User: What is the target, and where does the binder sit on it?

Expert: It is a phage-related DNA binding protein from Lactobacillales, possibly just one domain of it. The site is a mostly helical patch of hydrophobic side chains bordered by charged ones. Structures and outcomes alike are computed, so every statement about binding is a prediction from a modeled interface.

User: Here is the target: MLVNLINEKKNKKITSKQIANLLNTREATISDKLNGKSRFSFDEAITIQKVFFPEYKLEYLFKHDE

And the starting design, a 90-residue minibinder: MNEEQRETKQTIVEQLEEIKELLKEGNGDDAKEKAEDLMDIVEDFARRQKLPKLERAIERAREKPSAREKFDALQEVGWVFLEEVQEQEQ

Computed backbone of the complex, before any changes:
Amino acid sequence: MLVNLINEKKNKKITSKQIANLLNTREATISDKLNGKSRFSFDEAITIQKVFFPEYKLEYLFKHDE
Amino acid sequence: MNEEQRETKQTIVEQLEEIKELLKEGNGDDAKEKAEDLMDIVEDFARRQKLPKLERAIERAREKPSAREKFDALQEVGWVFLEEVQEQEQ
Repeated sequence: MLVNLINEKKNKKITSKQIANLLNTREATISDKLNGKSRFSFDEAITIQKVFFPEYKLEYLFKHDE
Repeated sequence: MNEEQRETKQTIVEQLEEIKELLKEGNGDDAKEKAEDLMDIVEDFARRQKLPKLERAIERAREKPSAREKFDALQEVGWVFLEEVQEQEQ
């Protein structure tokens, strides 16, 4: 589960639909990746960080919690 | 993150973007060459910084035969780079 990304997404009121649209994919795919069922690629993580979270470090947002 | 680590991170990010665009254009030979150049840069960094996990990730990427497969393996190299750099920041 990507706890930091989930929290900062909530704080900025960014929706899973907005992320899905950015990555040209489904909301269910975003939900699975946020919950740790699958993983964002490095390229996808860069895109999310650059567009929605430019003030945060990539390694903070995508820290892998178990 | 120190200056060399930041410069290497930016190089990875920029060159992965270039490889991605070359693949989209159908320029697989150019994409493969660019992927190999990036591997050399990160491998040199990993050897100088004594980061064996990163060296192994590069080795796996080199073994991939196609430009697309090398690009996909380089995504994992990017993640391993960040993990190793974060550990050194302790």

How do they meet?

Expert: The binder's first and fourth helices face the target around its Phe42, Asp43 and Ile46. This design is our first baseline, and mutations carry forward only when a mutant improves on the baseline.

User: What does K20Y+E76D+G78V do?

Expert: It is expected to be a much weaker binder. The binder's Lys20 and Glu76 normally form salt bridges with the target's Asp43 and Arg39. Tyrosine drops the charge, aspartate shortens the reach, and valine adds bulk near the target's Phe42. No reliable pose emerges, and the causes can't be separated.

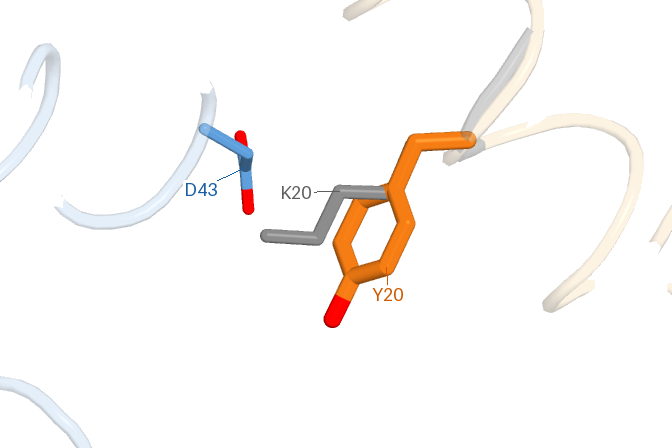
K20Y laid onto the earlier pose near target Asp43, with the old side chain gray, the new one orange and target residues blue. Here and below, any dashes link polar atoms that lie close in one sampled model; some don't hold up in repeat predictions, and the text doesn't count them.

User: And G78E+L82V?

Expert: Much weaker binding is predicted, again without a dependable pose. In the baseline, binder Leu82 rests against target Phe42 and Leu58, while Gly78 grazes Phe42. Shrinking the leucine or bringing a charge near that hydrophobic patch could each be costly.

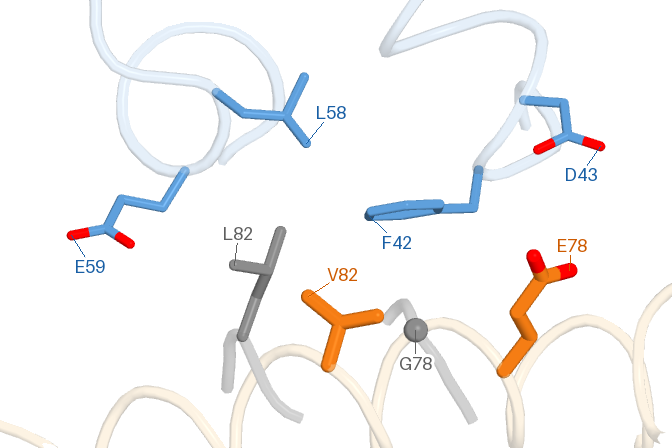
L82V and G78E with target Phe42, Asp43, Leu58 and Glu59.

User: What about Q75T+E76V?

Expert: Expect a weaker binder. Its placement is uncertain. Binder Gln75 ordinarily hydrogen-bonds to the backbone of target Phe42 and Asp43, which threonine may be too short to reach, and valine cannot replace Glu76's salt bridge to target Arg39.

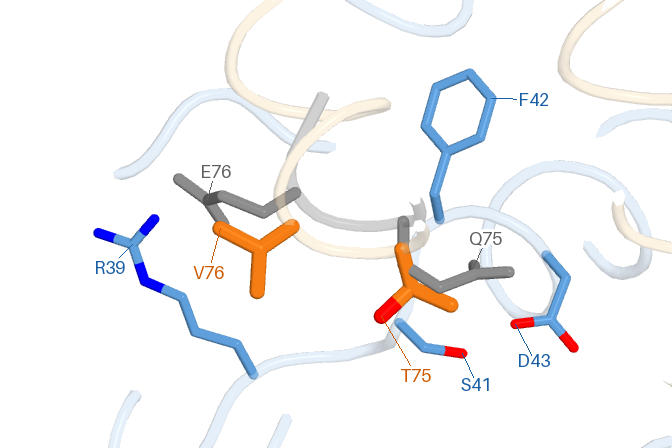
Q75T and E76V with target Arg39, Ser41, Phe42 and Asp43.

User: How does V13W+Q75V fare?

Expert: The prediction is a far weaker binder. The model cannot place it with confidence. Tryptophan may crowd the spot where binder Val13 meets target Ile46, and a valine side chain at 75 cannot hydrogen-bond to the target's backbone.

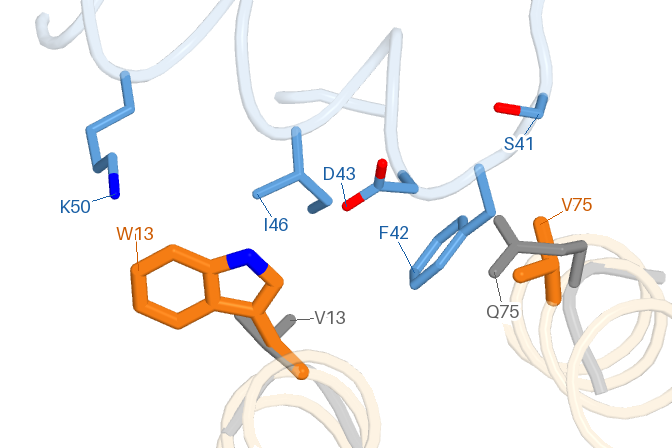
V13W and Q75V laid onto the earlier pose, with target Ser41, Phe42, Asp43, Ile46 and Lys50.

User: Next, T8M+Q86A?

Expert: Predicted binding is about unchanged. Binder position 8 makes no lasting contact as either residue, and Ala86 gives up only a glancing touch on target Glu59. A new salt bridge from binder Glu83 to target Arg39 brings no net benefit.

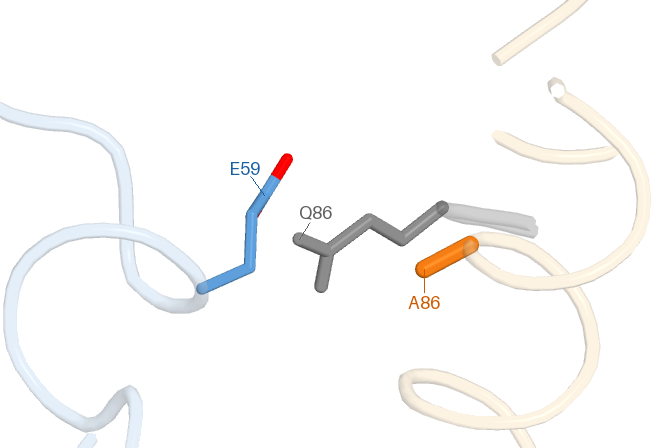
Q86A with target Glu59.

User: What happens with I12Y?

Expert: It is expected to bind about as well as the baseline. Binder Ile12 only brushes target Phe42, whereas tyrosine lies against it. Added aromatic contact here apparently counts for little.

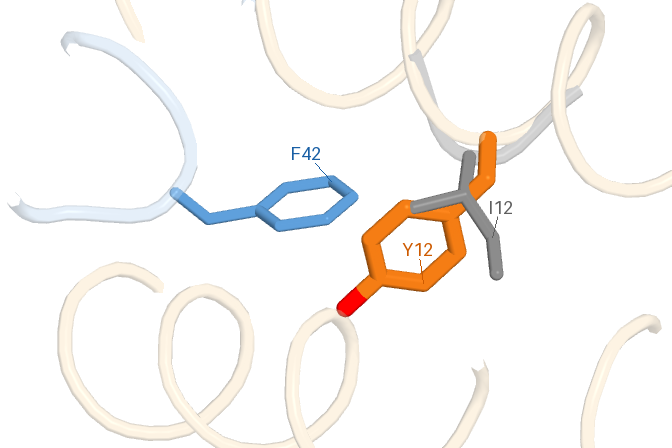
I12Y with target Phe42.

User: And I12V?

Expert: Again, no real change in expected binding. Valine skims target Phe42 just as isoleucine does, suggesting that binder position 12 is a tolerant edge of the interface.

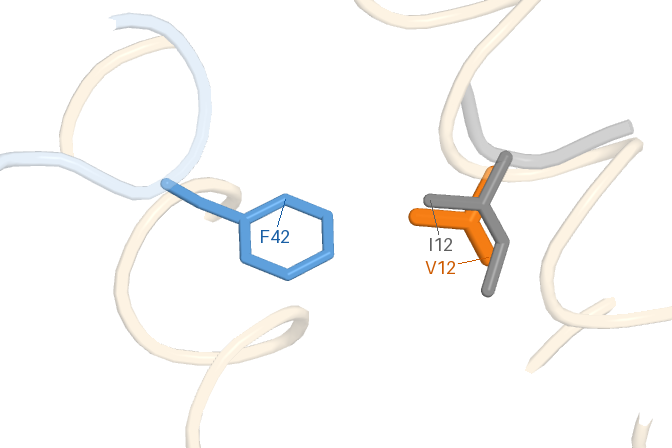
I12V with target Phe42.

User: What does V13I+K20A do?

Expert: This mutant is predicted to be level with the baseline. Binder Ile13 keeps target Ile46 and also reaches Phe42, while Ala20 loses the salt bridge to target Asp43. The effects may cancel, or both may be small. Either way, Lys20 looks dispensable in this setting.

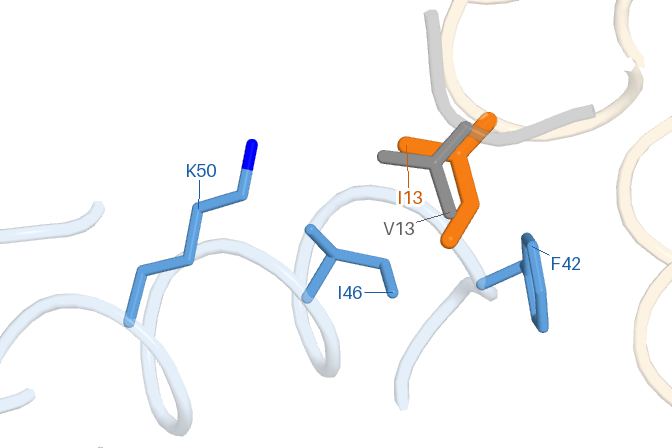
V13I with target Phe42, Ile46 and Lys50.

User: How about E76Y+G78D+L82W?

Expert: A much weaker binder is expected, with no trustworthy pose. Tyrosine removes the charge facing target Arg39, aspartate adds one near Phe42, and tryptophan may overfill the space by Phe42 and Leu58. Any of these could be responsible.

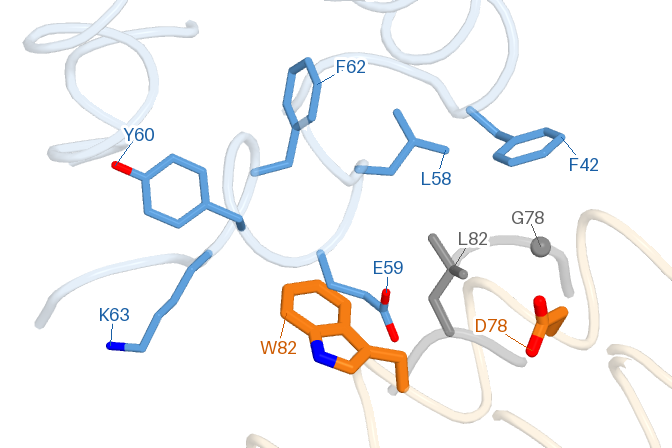
L82W and G78D with target Phe42, Leu58, Glu59, Tyr60, Phe62 and Lys63.

User: And L16T?

Expert: It is expected to be a much stronger binder, and becomes the baseline. Binder Leu16 leans on target Phe42, but Thr16 sits against Asp43 and Ile46 instead. Binder Ile12 now packs against Phe42, and binder Glu17 reaches Ile46 and forms a salt bridge with Lys50. Binder Gln75 does lose its hydrogen bond to the Phe42 backbone. The smaller side chain plausibly lets the first helix settle more snugly.

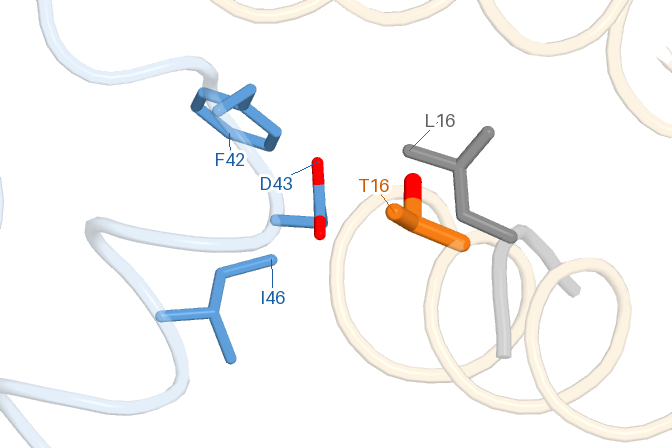
L16T with target Phe42, Asp43 and Ile46.

User: What about E14D?

Expert: Expected binding holds steady. Neither acid at binder position 14 has a persistent target contact, and the loss of binder Gln86's contact with target Glu59 makes no evident difference.

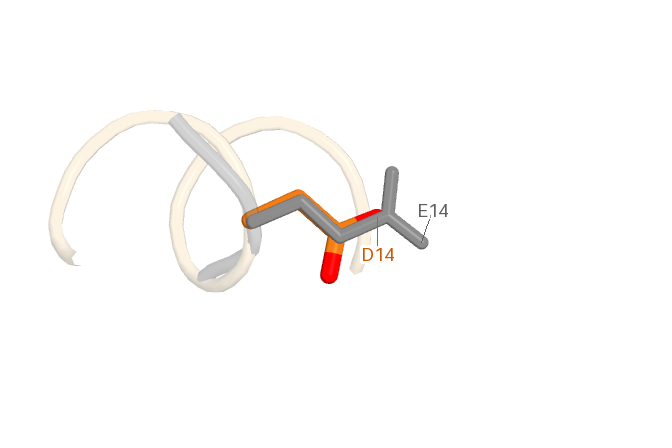
E14D, with no target residue close enough to draw.

User: How does M1F+E17K do?

Expert: It is predicted to be a far weaker binder. Binder Lys17 still lies against target Ile46 and Lys50, but the salt bridge with Lys50 becomes a meeting of positive charges. Binder Thr16 also loses target Asp43. Binder Phe1 makes fuller contact with target Glu59, and Gln75 and Gln86 gain hydrogen bonds to the target's backbone. Repulsion is the likeliest cause, though E17K is not isolated.

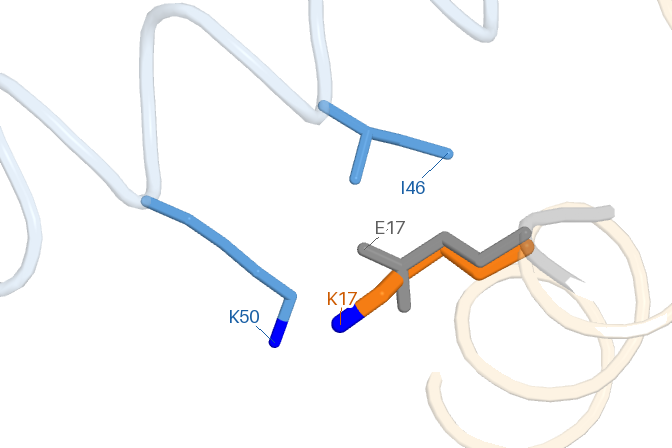
E17K with target Ile46 and Lys50.

User: And I12L+E17L?

Expert: This one is expected to be a stronger binder, and both mutations carry forward. Binder Leu12 keeps the contact with target Phe42. Binder Leu17 gives up the salt bridge but still covers target Ile46 and Lys50. Leucine may suit Ile46 and the lysine's hydrocarbon stem better than a charge does, although the pair shares the credit.

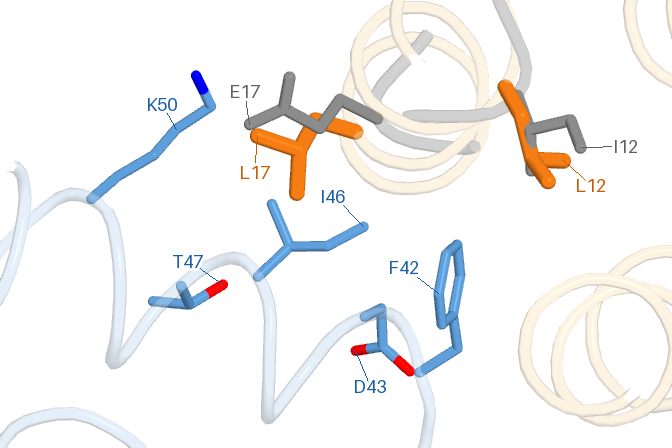
E17L and I12L with target Phe42, Asp43, Ile46, Thr47 and Lys50.

User: What comes of T16I+Q75N+Q86L?

Expert: Predicted binding stays about the same. Binder Asn75 keeps the hydrogen bond to the backbone of target Asp43, and adds bonds to its side chain and the Phe42 backbone. Binder Ile16 trades target Ile46 for Phe42, which Val13 now touches too, and Leu86 maintains contact with target Glu59. A gain at 75 might be offset at 16, but that is only an inference.

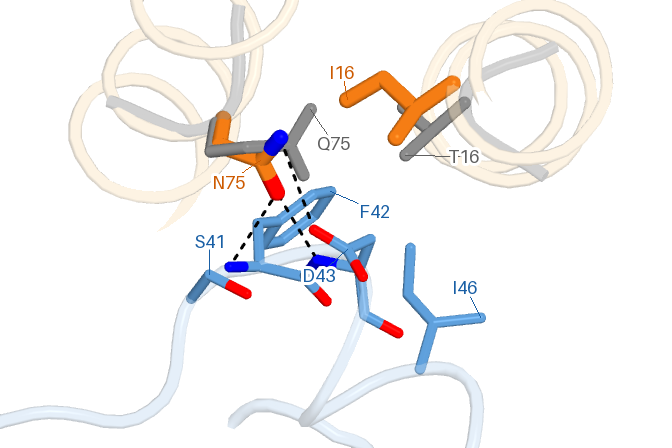
Q75N and T16I with target Ser41, Phe42, Asp43 and Ile46.

User: And T8M+K9L+Q75N?

Expert: A stronger binder is expected, so this is the new baseline. Binder Asn75 again hydrogen-bonds to the Phe42 backbone and to both the backbone and side chain of Asp43, while Met8 stays clear of the target. Leu9 loses the salt bridge to target Glu59, but binder Arg6 takes it over, despite lying against the like-charged target Lys57. Binder Leu12 and Leu82 no longer pack against Phe42. The added hydrogen bonds may help, though no mutation here is tested alone.

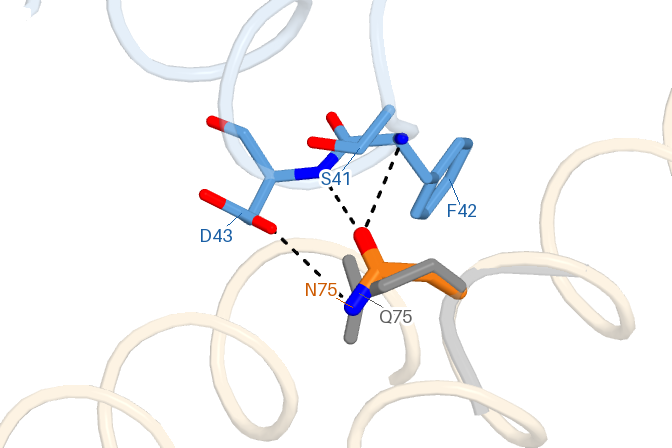
Q75N with target Ser41, Phe42 and Asp43.

User: What about N27R+M39I+R60T?

Expert: The prediction is essentially unchanged binding. These binder positions, in a loop and the second and third helices, make no steady target contact before or after.

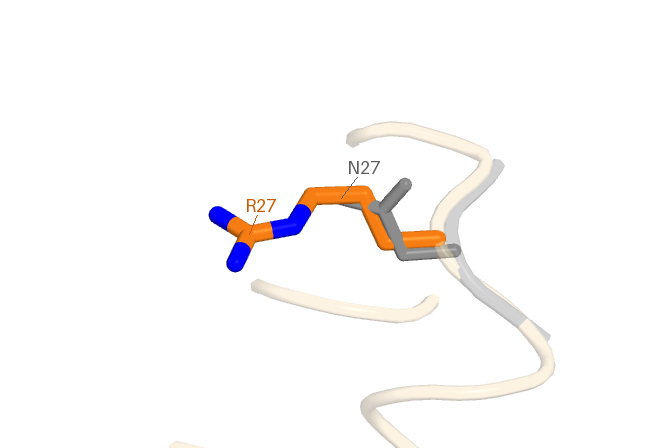
N27R, with no target residue close enough to draw.

User: Which design is best overall?

Expert: The one carrying T8M+K9L+I12L+L16T+E17L+Q75N. It is expected to be a much stronger binder than the start, and its interface is modeled with confidence.

Its sequence is: MNEEQREMLQTLVEQTLEIKELLKEGNGDDAKEKAEDLMDIVEDFARRQKLPKLERAIERAREKPSAREKFDALNEVGWVFLEEVQEQEQ

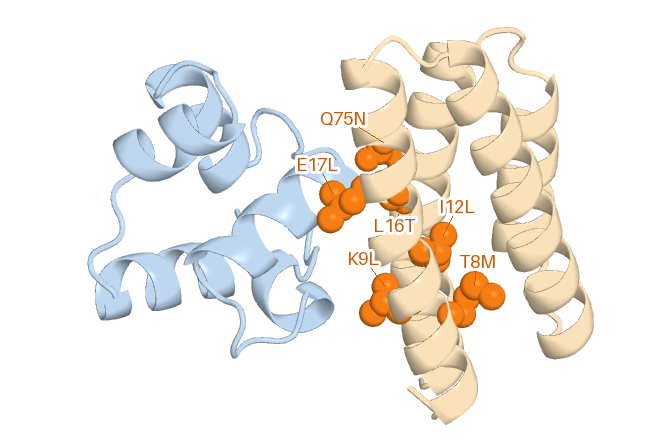
The final complex, with the target pale blue, the binder pale orange and side chains that differ from the start as orange spheres.

User: What does this target want from a binder?

Expert: The predictions favor a compact first-helix surface over the target's Ile46: valine at 13, threonine at 16, and leucine at 17, which also covers target Lys50. Threonine in place of leucine at 16 is the clearest single gain.

On the fourth helix, they favor an amide at 75, asparagine in the best design, to hydrogen-bond with target Phe42 and Asp43. Binder Phe71 also touches Asp43. Binder Trp79 spans target Arg39, Ser41, Phe42, Ala45 and Phe62 and hydrogen-bonds to the Phe40 backbone, so it looks central, though it is never mutated. Around the rim, binder Arg6, Lys20 and Glu76 pair with target Glu59, Asp43 and Arg39, respectively.

The predictions disfavor a positive charge at 17, tryptophan at 13, threonine or valine at 75, and replacing Glu76, Gly78 or Leu82, although each warning rests on combined mutations. Position 12 tolerates hydrophobic side chains of varied size, and mutations away from the interface offer little.